Engineer: The target is a chromosome segregation ATPase from Burkholderiales, possibly just one domain of it.

Target sequence: MDHQSVKQSLDRLRAALESGAPLDDQLKSDLAALDADIHRLIDGQPPQAETGLVERARELSLRFAERHPTVALVLRELGTLLEGIGA

Starting nanobody sequence: EVQLVESGGGVVQPGRSLRLSCAASGFTISKYEMHWVRQAPGKGLEWIGNINSGGSTKYNPSLKSLVTISRDDSTNTLYLQMNSLRAEDTAIYYCARDGDEDGYYYSGDYVSVYWGKGTLVTVSS

Analyst: The structures and effects on binding all come from a prediction model, so they are presumably sensible estimates, but none is measured.

Engineer: Numbering sequentially along each chain, the first replacement is D98T in the binder's CDR3 loop. D98 rests against target L73 and R76 and forms a salt bridge with that arginine. How does threonine fare?

Analyst: It comes out far behind in the prediction, and the binder has no reliable placement. Threonine is similar in size but uncharged, so the missing salt bridge is the likely cause. The starting sequence remains the working design.

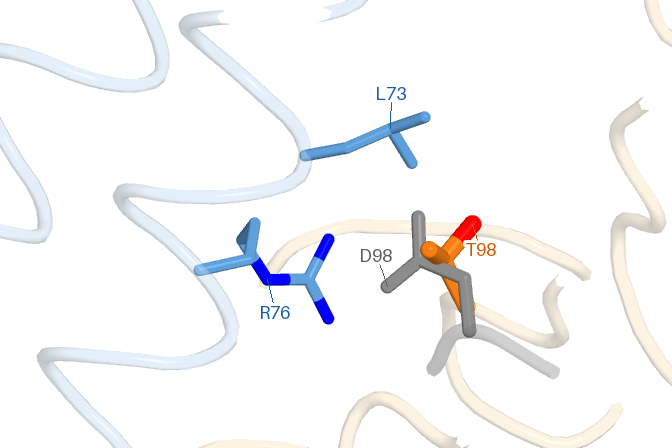
D98T beside target L73 and R76, with the old side chain gray, the new one orange and target residues blue. Throughout, dashed lines are the polar contacts of just the one model drawn; the text follows the consensus of the predictions, so the two can differ.

Engineer: What about A96M? This alanine at the base of CDR3 only grazes target L73.

Analyst: It is predicted to be deleterious. Methionine packs against L73, but binder V113 and W115 both lose contact with that leucine. The longer side chain seems to displace its neighbors.

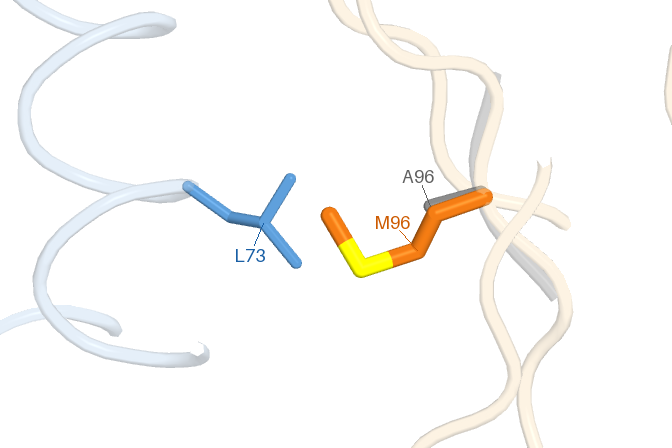
A96M with target L73.

Engineer: The next variant pairs D98E with V113E. D98 makes the salt bridge, and V113 lies against target L73, R76 and E77.

Analyst: The pair falls far behind in the prediction, with no dependable pose. Glutamate at 98 keeps the charge but may reach too far, while at 113 it could repel target E77. Either or both could be responsible.

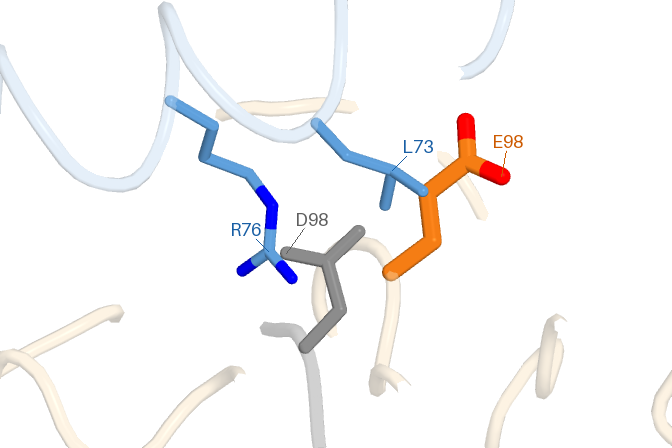
D98E with target L73 and R76.

Engineer: How about K58N, D98P, E101Y and S112H together? Beyond D98's hold on target L73 and R76, S112 brushes target T80, while K58 and E101 have no steady contact.

Analyst: This is predicted to be strongly deleterious, and the docking becomes uncertain. Proline removes the charge at 98 and constrains the backbone, which may be enough, though the other replacements could contribute.

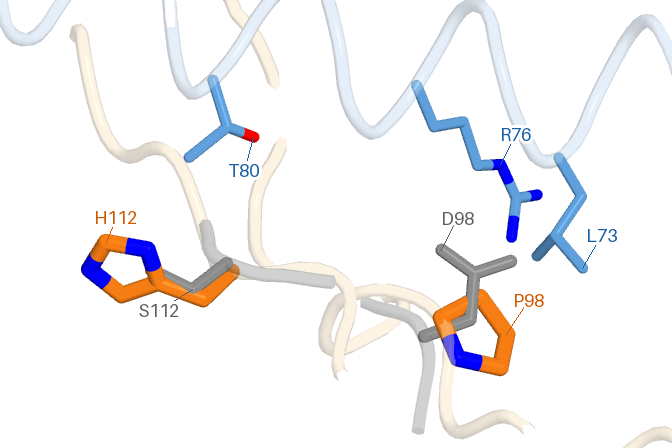
D98P and S112H with target L73, R76 and T80.

Engineer: And A96D, D98G, D109W and V111A? A96 lightly touches target L73, D98 pairs with target R76, V111 grazes target T80, and D109 has no regular partner.

Analyst: That variant lands far behind in the prediction, without a trustworthy pose. An aspartate at 96 apparently cannot stand in for the one at 98 in this combination, perhaps because it puts a charge beside a leucine.

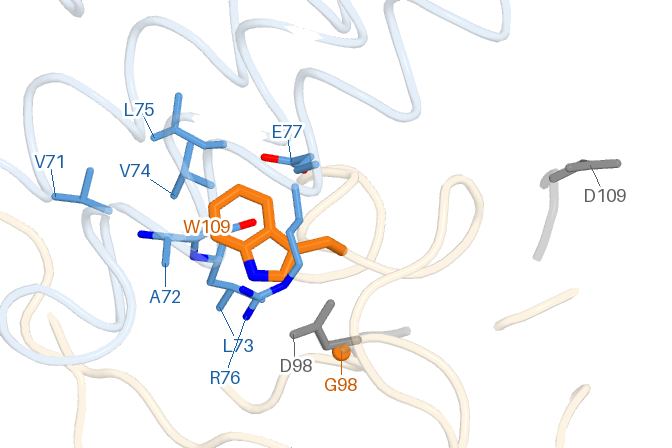
D98G and D109W, with the variant laid onto the earlier design's pose, beside target residues V71 through E77.

Engineer: What does D98W do alone, putting a large aromatic where aspartate meets target L73 and R76?

Analyst: The predicted effect is strongly deleterious, and no clear binding arrangement emerges. Tryptophan can stack on arginine in principle, but here that seems no substitute for a compact negative charge.

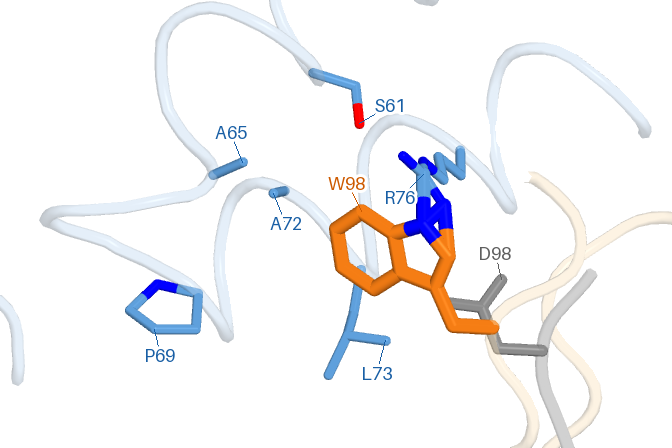
D98W with target residues including P69, A72, L73 and R76.

Engineer: Then D98L, an aliphatic side chain against the same target leucine and arginine?

Analyst: Leucine also trails far behind in the prediction, leaving the pose unresolved. It branches much as aspartate does, which suggests that shape without the carboxylate is insufficient.

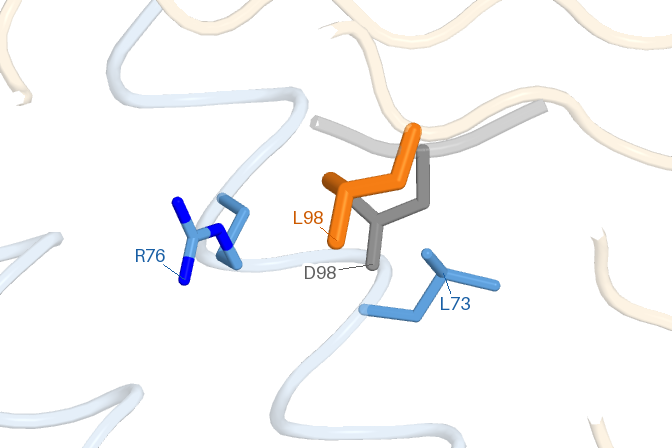
D98L with target L73 and R76.

Engineer: Back at the alanine that skims target L73, how does A96W do?

Analyst: It comes out behind in the prediction. Tryptophan reaches target L73 and V74, but binder V113 and W115 come off L73, just as with methionine. Both larger residues appear to gain their contacts at the expense of existing packing.

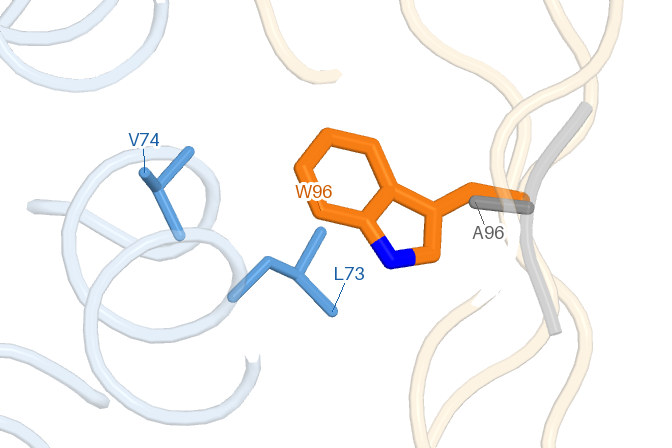
A96W with target L73 and V74.

Engineer: Consider D98G, Y105F, D109Y and V113W. D98 and V113 share target L73 and R76, with V113 also meeting E77. Y105 and D109 make no lasting contact.

Analyst: The set is predicted to be strongly deleterious, and the binder cannot be placed with confidence. Glycine gives up the salt bridge and tryptophan may crowd the helix, but their effects cannot be separated.

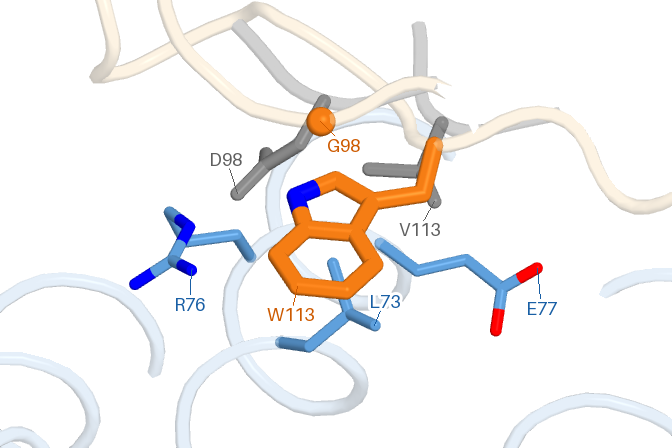
V113W and D98G, with the variant laid onto the earlier design's pose, beside target L73, R76 and E77.

Engineer: What of D100T with Y106F, both in CDR3? D100 has no stable contact, and Y106 leans on target L62.

Analyst: This variant comes out ahead in the prediction and becomes the working design. Neither T100 nor F106 touches the target consistently, so the contacts do not explain the gain, and neither replacement can take the credit alone.

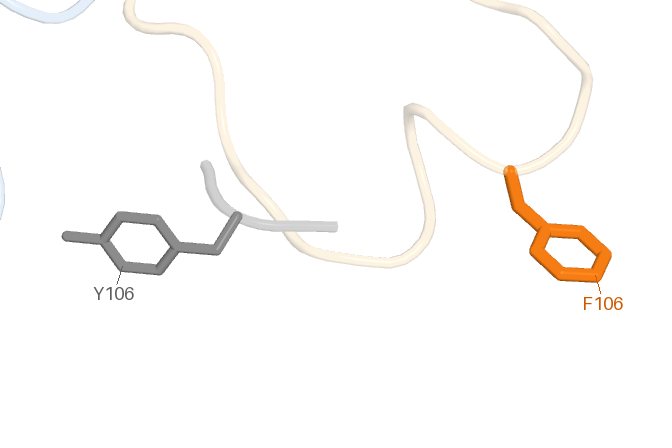
Y106F, with the old binder laid onto the new pose and no target residue close enough to draw.

Engineer: With those carried forward, what does D98I do? The aspartate still sits against target L73 and pairs with R76.

Analyst: Isoleucine is predicted to be strongly deleterious, with no settled pose. It might suit the neighboring leucine, but it offers nothing to the arginine's charge.

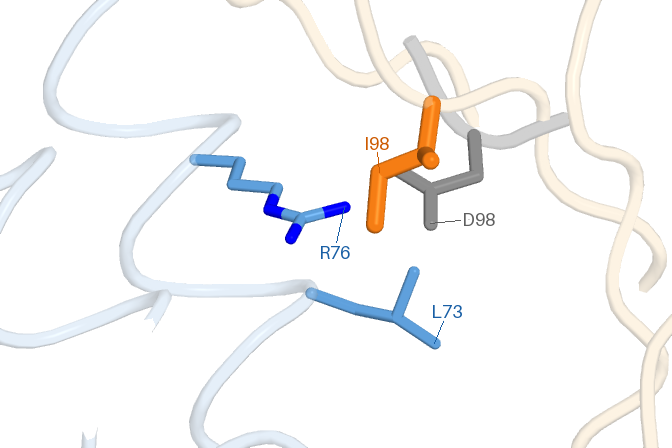
D98I with target L73 and R76.

Engineer: Next are G99D and S112H. G99 has no steady partner, and S112 just reaches target T80.

Analyst: Together they come out behind in the prediction. H112 packs against T80 and makes a backbone hydrogen bond to it. Binder T100 also hydrogen-bonds to target R76, while binder L45 and W115 pick up target A16 and V74, respectively. These added contacts do not account for the loss. One possibility is that a new negative charge beside binder D98 is unfavorable.

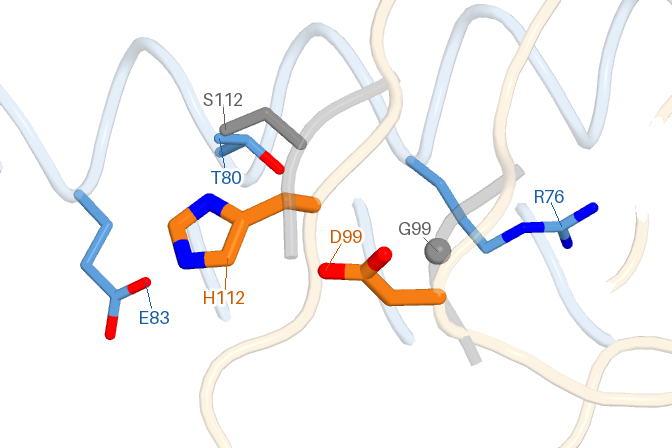
S112H and G99D with target R76, T80 and E83.

Engineer: How does D98Y fare, offering a ring and a hydroxyl where aspartate contacts target L73 and R76?

Analyst: It ends up far behind in the prediction, with no reliable docking. A neutral hydroxyl probably cannot replace the carboxylate, and the ring may be hard to accommodate.

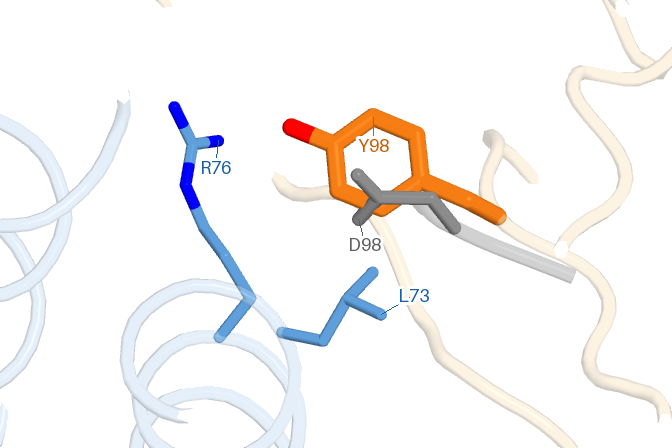
D98Y with target L73 and R76.

Engineer: Now take Y104E, F106Y, Y110E and V111P, all in CDR3. The three aromatics have no persistent contacts, and V111 currently makes a backbone hydrogen bond to target T80.

Analyst: The combination is predicted to be beneficial, so all four enter the working design, returning 106 to tyrosine. P111 packs against T80 in place of the hydrogen bond, E110 grazes T80, and E104 and Y106 have no steady contact. Proline may stiffen the loop against the helix, although no variant isolates its contribution.

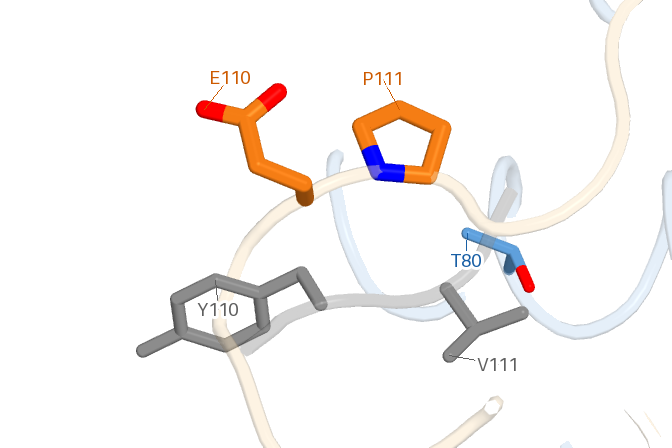
Y110E and V111P with target T80.

Engineer: On that background, what about G99L? The glycine sits beside binder D98 without any regular target contact.

Analyst: Leucine comes out ahead in the prediction and joins the working design. It lies against target R76. Further along the loop, binder Y105 gains contact with target R58, and binder Y106 meets target T80 and hydrogen-bonds to E83, though binder W115 loses its hydrogen bond to target E77. Leucine plausibly covers the arginine's aliphatic stem and helps CDR3 settle onto the target.

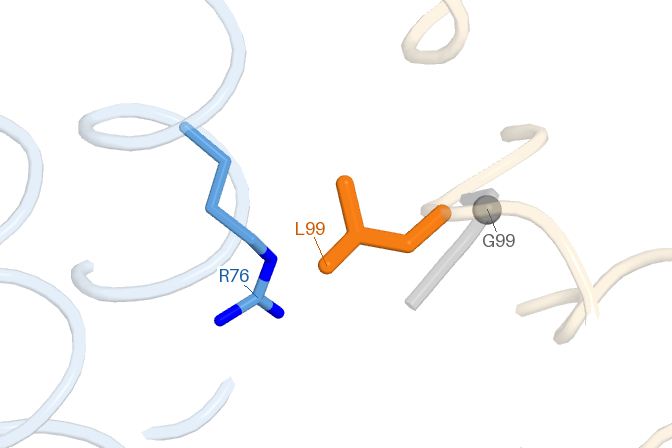
G99L with target R76.

Engineer: Another variant combines Y105Q, Y106L, P111L and V113K. Y105 now contacts target R58 and R76, and Y106 target T80 and E83. P111 rests on T80, and V113 spans target L73, R76 and E77.

Analyst: It is predicted to be strongly deleterious, and the binder shifts position. Q105 only skims T80 and E83, L106 grazes T80, and K113 has no stable contact. L111 moves onto target S5, Q8, S9 and E77, and binder W115 regains its hydrogen bond to E77. Removing both rings and putting a positive charge near R76 probably undoes the loop's fit, though the blame cannot be divided.

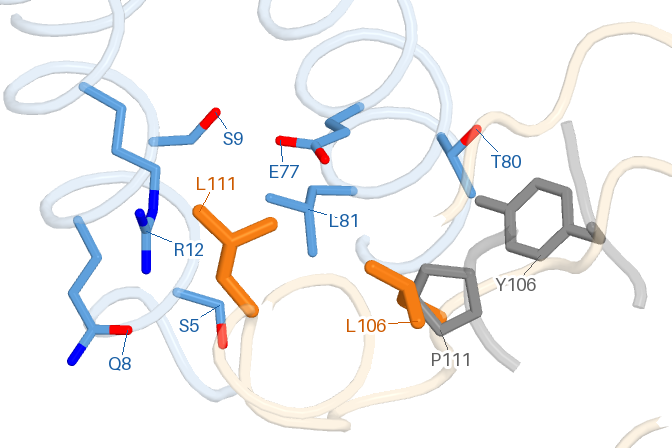
P111L and Y106L, with the old binder laid onto the new pose, beside target residues including S5, Q8, S9, E77 and T80.

Engineer: What does Y106F do by itself? The tyrosine lies against target T80 and E83 and hydrogen-bonds to the glutamate.

Analyst: It falls behind in the prediction. Phenylalanine still touches E83 but loses the hydrogen bond and the T80 contact. Elsewhere, binder L45 leaves target A16, and binder W115 recovers its bond to target E77. The hydroxyl seems useful once the loop reaches E83. That bond was absent when Y106F accompanied D100T, which may explain the different outcome.

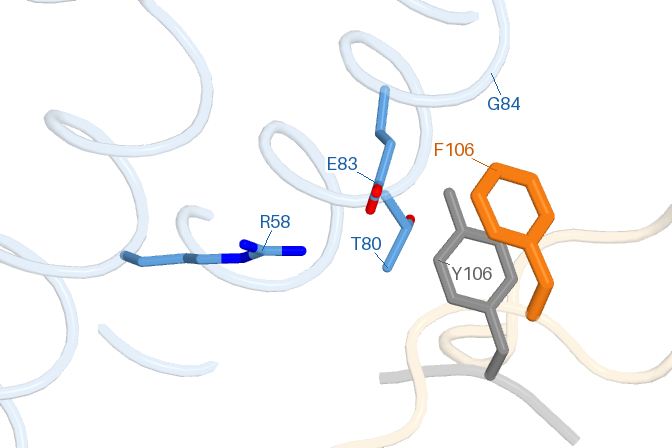
Y106F with target R58, T80, E83 and G84.

Engineer: How about R97P, L99D, Y105R and Y106F? R97 has a glancing contact with target L73, L99 covers target R76, and the tyrosines between them engage target R58, R76, T80 and E83.

Analyst: The prediction puts this variant far behind. P97 still grazes L73, but D99 only brushes T80, F106 loses steady contact, and R105 sits against the like-charged R58. Binder P111 and V113 also come off T80 and L73, respectively. Charge repulsion, lost packing and an altered backbone could all contribute.

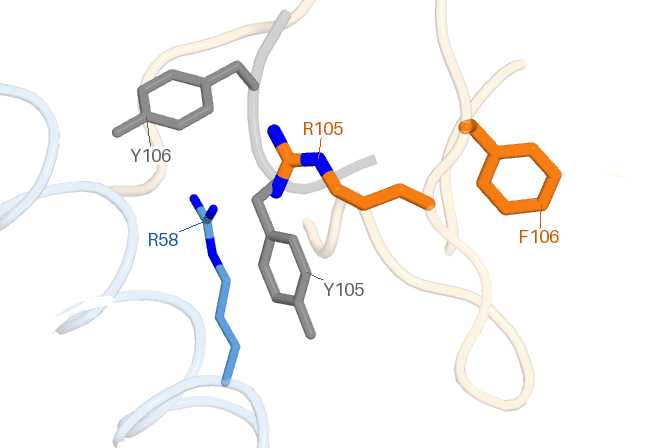
Y105R and Y106F, with the old binder laid onto the new pose, beside target R58.

Engineer: And D98A with Y105G? D98 touches target L73 and bridges to R76, while Y105 rests on target R58 and R76.

Analyst: These are predicted to be strongly deleterious together. A98 hardly reaches L73 or R76, and G105 has no steady contact. Target R76 finds other binder partners: a salt bridge with E33 and backbone-mediated hydrogen bonds with L99 and S112. However, binder L99, Y106 and P111 stop packing against target R76, E83 and T80, respectively. The substitute salt bridge apparently cannot make up for the loosened loop.

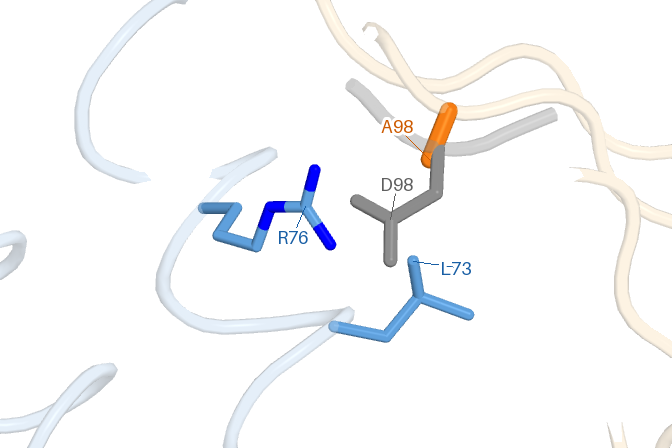
D98A with target L73 and R76.

Engineer: Which design ranks best overall?

Analyst: It is the working design carrying G99L, D100T, Y104E, Y110E and V111P. It comes out far ahead of the start in the prediction, with a confidently modelled interface.

Final sequence: EVQLVESGGGVVQPGRSLRLSCAASGFTISKYEMHWVRQAPGKGLEWIGNINSGGSTKYNPSLKSLVTISRDDSTNTLYLQMNSLRAEDTAIYYCARDLTEDGEYYSGDEPSVYWGKGTLVTVSS

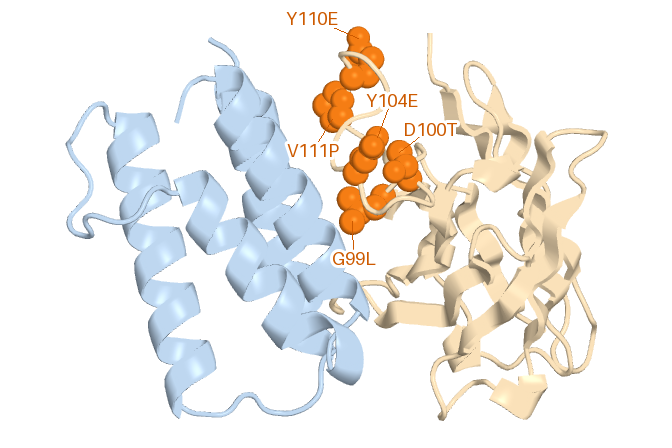
The whole final complex, with the target pale blue, the binder pale orange and side chains that differ from the start as orange spheres.

Engineer: So what does this target want from a binder?

Analyst: Above all, the predictions favor aspartate at binder position 98, paired with target R76. Every variant that replaces it falls far behind, although glutamate appears only alongside another replacement. Around that salt bridge they favor nonpolar packing on the helix: leucine at 99 against target R76 and valine at 113 across target L73, R76 and E77. Tyrosine at 105 covers target R58 and R76, and tyrosine at 106 offers its hydroxyl to target E83. Binder P111 rests on target T80, but like T100, E104 and E110 it is supported only as part of a group.

The rest of the modelled interface comes from binder residues that are never varied. H35 meets target L73, W47 meets target P69, and W115 meets target R12 and L73. Binder L45 nestles among target R12, A15, A16 and T70, with backbone hydrogen bonds to A15 and S19.

The predictions disfavor bulk at 96, which seems to crowd the packing on target L73. On the less direct evidence of combined replacements, they also disfavor a charge at 113, aspartate at 99 and arginine at 105. Extra contacts alone do not ensure better predicted binding, and the favored designs extend CDR3's reach while keeping the D98 salt bridge and the packing around it.